Nanobody edits at a tryptophan and arginine patch of an acyl carrier protein

A tryptophan flanked by arginines marks the site on this target, an acyl carrier protein from Streptomyces. It lies where a helix gives way to a loop, near a second helical stretch bearing valines and a glutamate. All structures and changes in binding described here are computed, not measured.

Target sequence: MASSRERLVVLLVEVFEVDEQEIVPEASLGELGIDSLGALELHANIYRRWRLALEQNDAGTEMTVGEVCRRMDVAAGQMVRP

Starting binder, a 125-residue nanobody: QVQLVESGGGSVQAGGSLRLSCAASGKTSHIDIFGWFRQAPGKEREGVAALNRNDGSTYYADSVKGRFTVSLDNAKNTVYLQMNSLKPEDTALYYCAAAIVNDYPSLAEEDYDYWGQGTQVTVSA

The two are predicted to dock like this:
């Protein structure tokens, strides 16, 4: 199973058209060119593709890649898989 | 970058069979789900079948269950739709679709990232 970071990177690059070289843990979604609507779409994609329901974050586009990964890991640890 | 090319469409009489193929090329290693969709004239596009590449699980629309079978040749990156006992209602443009980095087979078109151009299937009474 690919790590949360590996899966997130593929999603950001292929679906959100982010430059892979800019994807580092400290980068915010806004710094990657993802606006408020894009951030909502990212959370929707994470749920739809992997059933990971991330904690809501009022920061929106200021959330970092590293924090998204951390929340993905927390959500994955709480899942019951068949 | 994934490219999908469908083939195998054509005309057949009701009760007949056809086998559609969809060859995937490009960054195919990230594809987790293949899907088949169809669009009849004047109707919305609808999901027909889906296959999870990782565990082999499949999912079918009720209207095609027992008549259609989706399968995959991983070595060729080619997904197939075997269509048996065809009915005039199956007449449509059939599309192959692929979803990357996805755990769940789906018949919802919004879950798919890449689409082929479609191949026509015509079933005459």

Numbering is sequential along each chain, without an antibody scheme. Every edit is in the binder and is judged against the reference, the best design up to that point. CDR3 makes most of the starting contacts, with a few from CDR1 and the first framework residue.

In trial 1, with D103E, D111N, D113Q and Y114N in CDR3, the complex is predicted to form far less readily. The three aspartates had made salt bridges to target R7, R48 and R49, respectively, and the tyrosine a hydrogen bond to target E14. The variant has no reliable modelled placement. Removing two negative charges opposite arginines is a plausible cause, but the four edits cannot be separated.

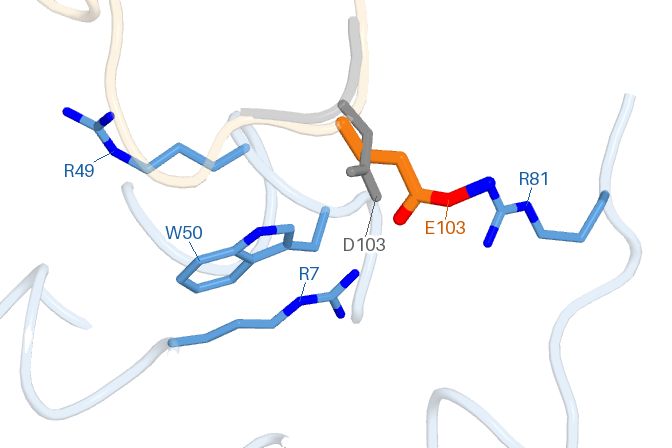
D103E beside target R7, R49, W50 and R81, with the old side chain gray, the new one orange and target residues blue. Each close-up shows one of several predicted models, with close polar atoms joined by dashes; the text counts only contacts that most of the models share.

Trial 2 makes the CDR3 edit Y104E, and the predicted verdict is much weaker binding. The tyrosine had rested against target W50 and R51, and with glutamate the model finds no dependable arrangement. Despite the nearby arginines, a negative charge appears to be a poor substitute for a broad ring.

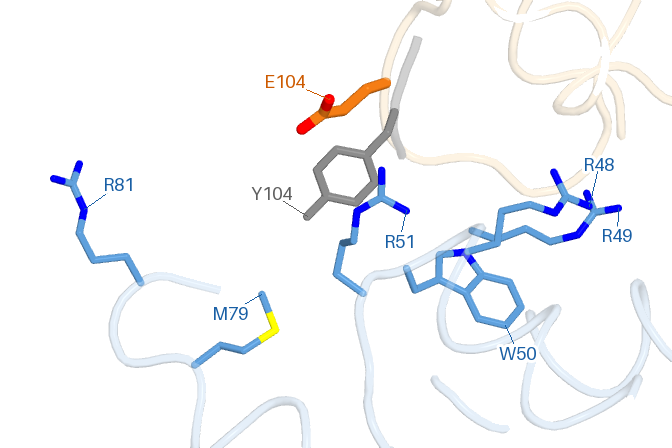
Y104E with target R49, W50 and R51.

Compared with the reference, the trial 3 binder carrying V101L and Y104W loses predicted affinity. In CDR3, L101 keeps the valine's contacts with target V10 and W50 and adds L11. However, W104 touches only target R51, and binder N102 loses target R49. The bulkier pair may fit less closely around the target's tryptophan.

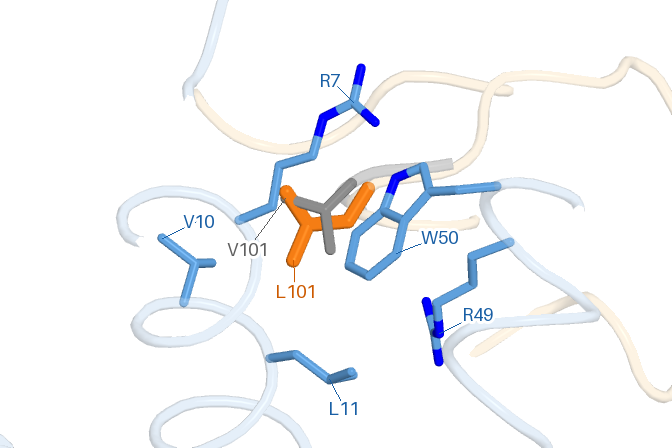
V101L with target V10, L11 and W50.

Upon V101M in trial 4, the complex is expected to form about as readily. Methionine retains target V10 and the contact and backbone hydrogen bond with W50, and also reaches R7. Meanwhile, binder K27 in CDR1 loses its salt bridge to target E14. A longer nonpolar chain seems tolerated, without net benefit.

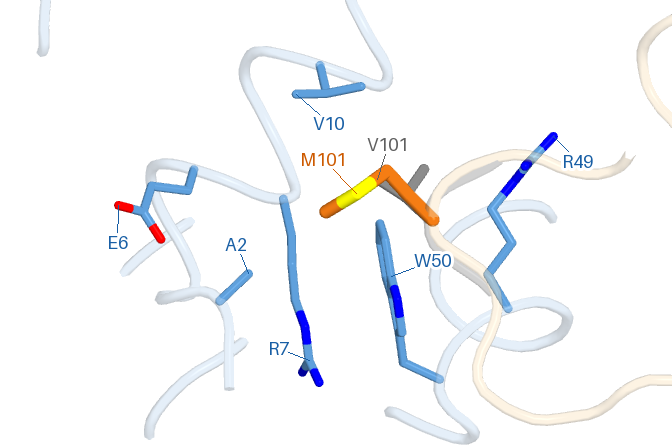
V101M with target R7, V10 and W50.

For Y114F in trial 5, the computed verdict is steady binding. Removing the hydroxyl ends the hydrogen bond to target E14, and phenylalanine makes no persistent target contact. That bond therefore seems to contribute little.

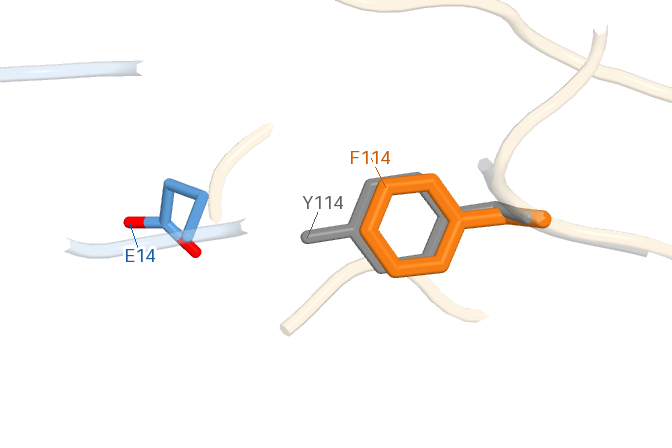
Y114F with target E14.

The trial 6 binder, carrying I100V in CDR3, gains predicted affinity. The smaller side chain contacts target V10 instead of E14 and keeps the backbone hydrogen bond to R49, although the salt bridge from binder K27 is lost. Pairing two nonpolar valines may help. This design becomes the reference.

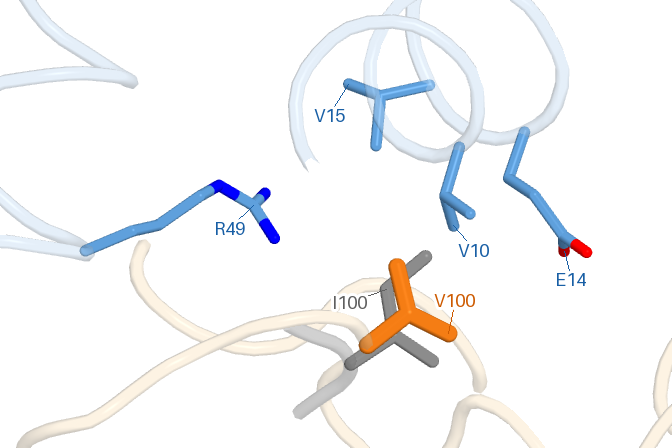
I100V with target V10, E14 and R49.

With S29F and H30T in CDR1 and V100I and P105L in CDR3, the trial 7 complex is predicted to form more readily. T30 touches target V10 as histidine did, while positions 29 and 105 make no lasting target contact before or after. The restored I100 moves back from target V10 to E14. Binder Q1 and K27 regain their bonds to target E14, and binder Y114 loses its own. These contacts do not clearly explain the gain, and valine is evidently not required at position 100. All four edits carry forward.

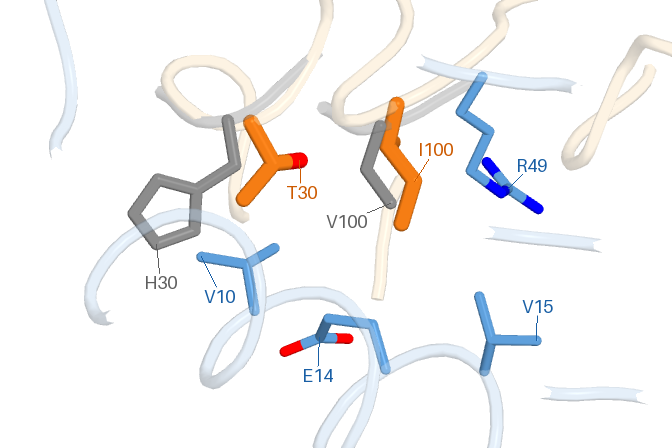
V100I and H30T with target V10, E14 and R49.

Trial 8 combines N102S and D103W in CDR3, and modelled binding holds about steady. Serine only grazes target R49 and W50, where asparagine had rested against R49. Tryptophan gives up the salt bridge to target R7 but lies against both R7 and W50, preserving the backbone hydrogen bond to R49. A large ring may be able to replace the charge pair. The reference is unchanged.

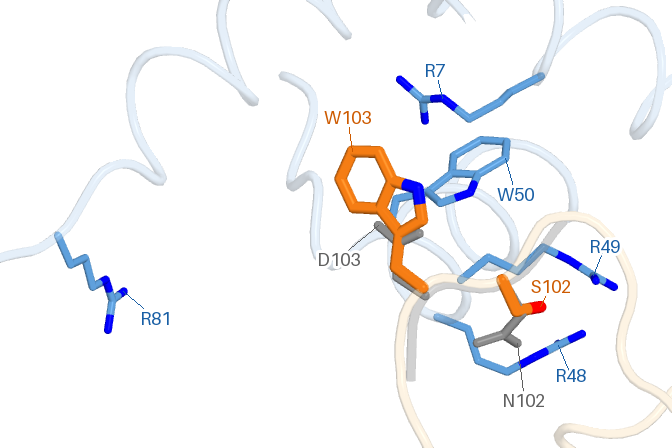
D103W and N102S with target R7, R49 and W50.

Relative to the reference, Y104V in trial 9 lowers predicted affinity. Tyrosine spans target R49, W50 and R51 in this background, whereas valine reaches only R51. Together with the glutamate and tryptophan variants, this suggests that tyrosine's particular shape suits the surface.

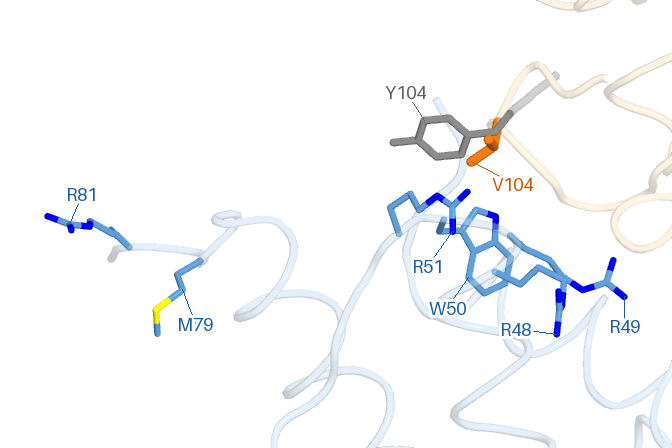
Y104V with target R49, W50 and R51.

Upon D103N and D111G in trial 10, the modelled complex forms much less readily. N103 keeps the backbone hydrogen bond to target R49 but loses the R7 salt bridge and the W50 contact. G111 loses the salt bridge to target R48. Unlike tryptophan at 103, neither replacement adds surface to offset the missing charge, which may explain the drop.

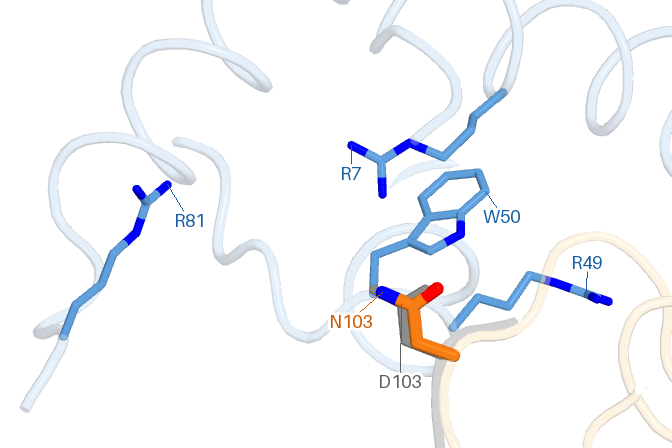
D103N with target R7, R49 and W50.

For T30I and I100T in trial 11, the predicted verdict is sharply worsened binding. Binder T30 had touched target V10, and I100 had met E14 and hydrogen-bonded to R49 through its backbone. No trustworthy complex emerges. A polar group at 100 may be unfavorable, though the larger residue at 30 could also be responsible.

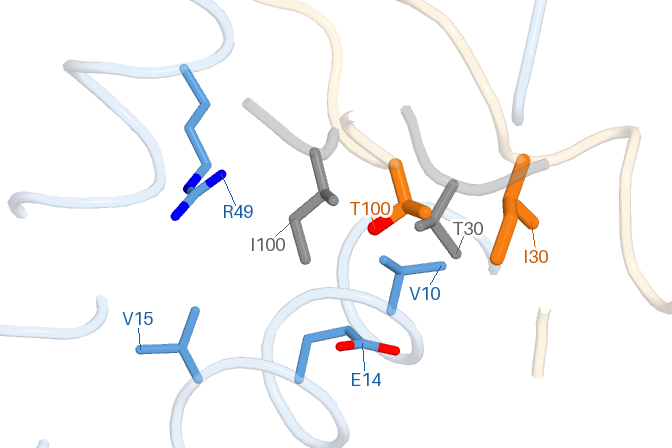
I100T and T30I with target V10, E14 and R49.

The trial 12 binder, carrying K27R, I100F, D103E and Y104K, shows a large loss of predicted affinity. The original residues had engaged target R7, E14 and R49 through R51, and the variant cannot be placed with confidence. Lysine at 104 removes the ring and brings positive charge near target arginines, a likely liability, but no single edit can be blamed.

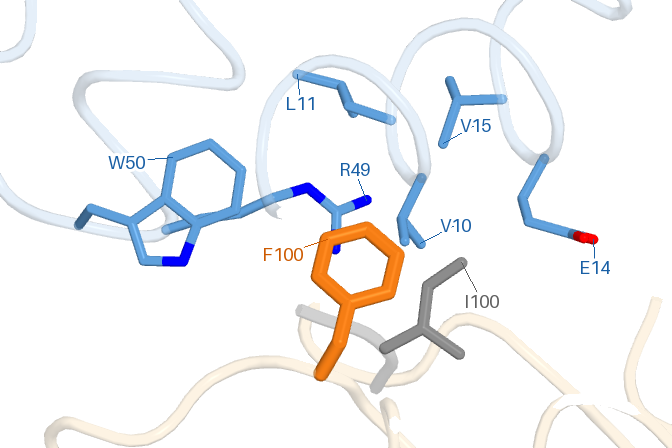
I100F with target V10, E14, R49 and W50.

With N102S alone in trial 13, the complex is expected to form less readily. Serine still touches target R49 and adds a hydrogen bond to its backbone. Binder T30 gains contact with target E14, and binder E110 and D113 gain bonds to target R48. However, binder Y104 loses target W50, and binder Q1 loses E14, which may outweigh those additions. The result hints that D103W offset a cost of serine in trial 8.

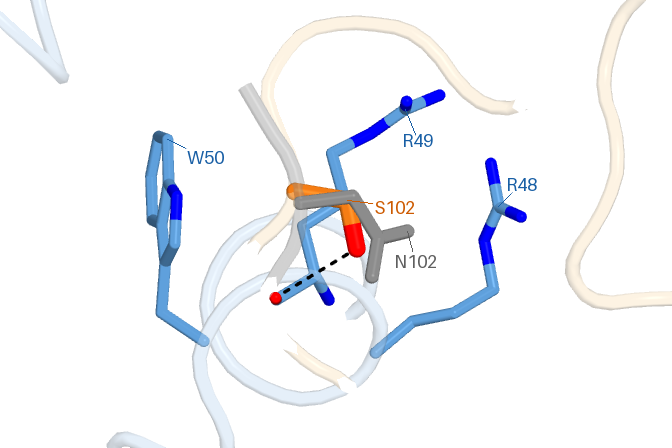
N102S with target R48, R49 and W50.

Trial 14 makes the CDR3 edit D113E, and computed binding worsens. Both acids form a salt bridge to target R49, so the contacts do not explain the difference. The longer, more flexible glutamate may hold that pairing less favorably.

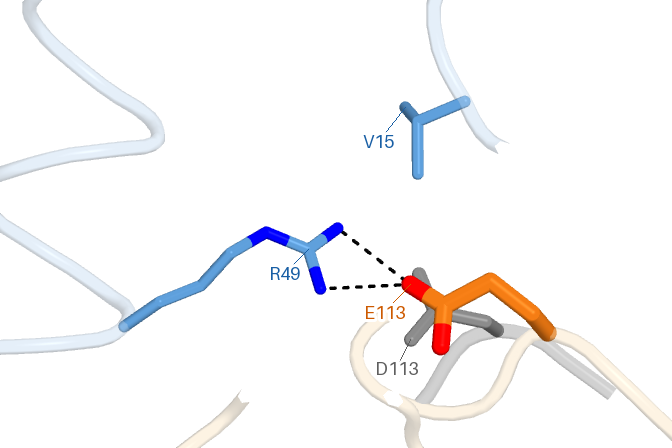
D113E with target V15 and R49.

Against the reference, D113E with Y114I in trial 15 gives a steep loss of predicted affinity. Binder D113 had paired with target R49, while Y114 only brushed E14, and the variant has no reliable placement. Since D113E alone costs less, Y114I appears to add harm. Given the earlier tolerance of phenylalanine, the ring may support the binder's own loop.

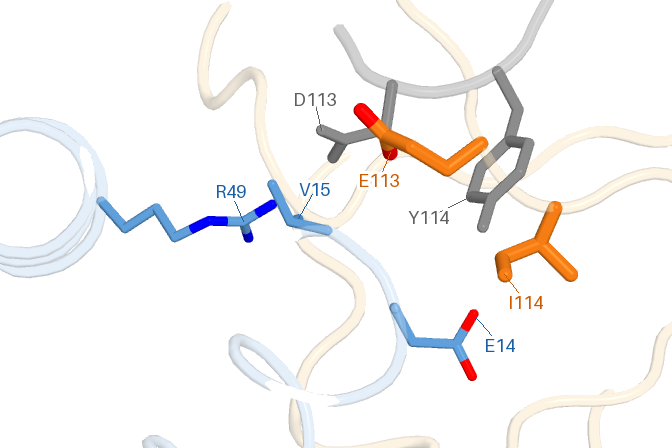
D113E and Y114I with target E14, V15 and R49.

Upon V101S and D113K in trial 16, the complex is predicted to form far less readily. Serine removes the nonpolar side chain that met target V10 and W50, and lysine puts a positive charge where aspartate paired with target R49. Either could account for the lack of a dependable modelled complex.

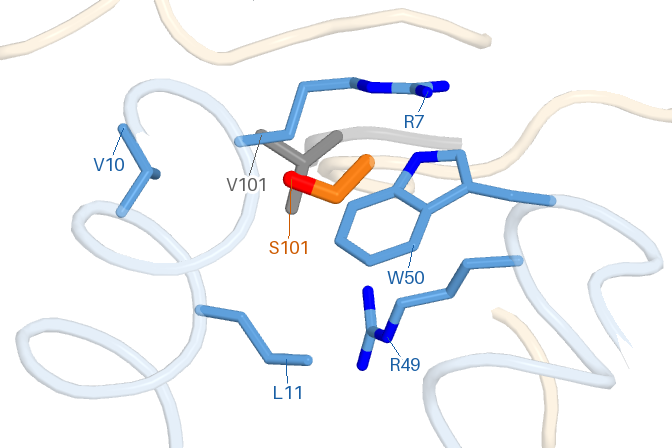
V101S, with the variant laid onto the earlier design's pose, beside target V10, L11 and W50.

For A99I and D103W in trial 17, both in CDR3, the predicted verdict is improved binding. Isoleucine lightly touches target R49, where alanine had no steady contact. W103 trades the R7 salt bridge for contact with target R7 and R81, keeping W50 and the backbone hydrogen bond to R49. Binder D111 gains a backbone hydrogen bond to target R48. Stacking of the ring against arginines and tryptophan is a plausible benefit, although neither edit is tested alone. Both carry forward.

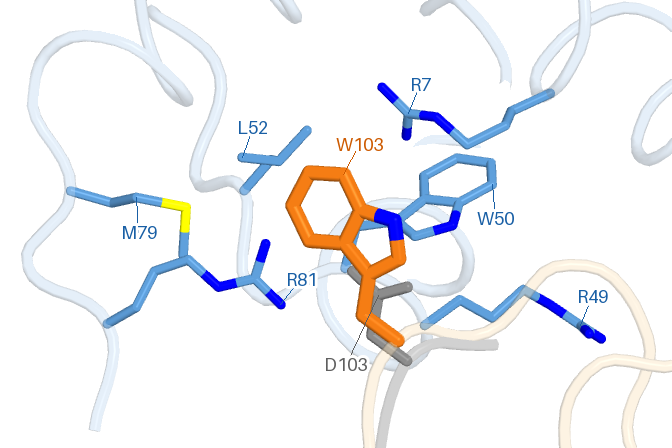
D103W with target R7, R49, W50 and R81.

The trial 17 design is the best overall, with a confidently modelled interface and far better predicted binding than the start. It differs from the start by S29F, H30T, A99I, D103W and P105L.

Final sequence: QVQLVESGGGSVQAGGSLRLSCAASGKTFTIDIFGWFRQAPGKEREGVAALNRNDGSTYYADSVKGRFTVSLDNAKNTVYLQMNSLKPEDTALYYCAAIIVNWYLSLAEEDYDYWGQGTQVTVSA

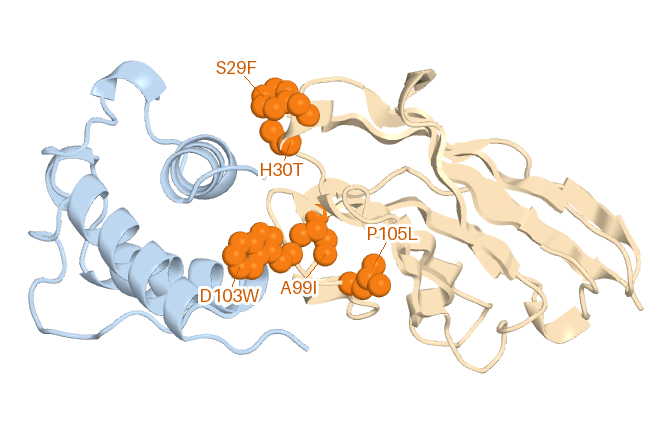
The final complex, with the target pale blue, the binder pale orange and side chains that differ from the start as orange spheres.

The predictions favor a CDR3 that covers target W50 and its neighboring arginines while making backbone hydrogen bonds to R49 and W50 from binder positions 100, 101 and 103. They favor isoleucine or valine at 100, valine or methionine at 101 facing target V10 and W50, asparagine over serine at 102, and tyrosine at 104. At 103, aspartate serves, and tryptophan belongs to the best combination. Aspartates at 111 and 113 suit target R48 and R49, and an aromatic ring is preferred at 114. Binder Q1 and K27 engage target E14 in the best design, although those bonds appear less essential.

The predictions argue against replacing tyrosine 104 with a small or charged residue and against lengthening the acid at 113. On the weaker evidence of combined edits, they also disfavor polar side chains at 100 or 101, loss of the acids at 111 and 113, and positive charge facing the target's arginines.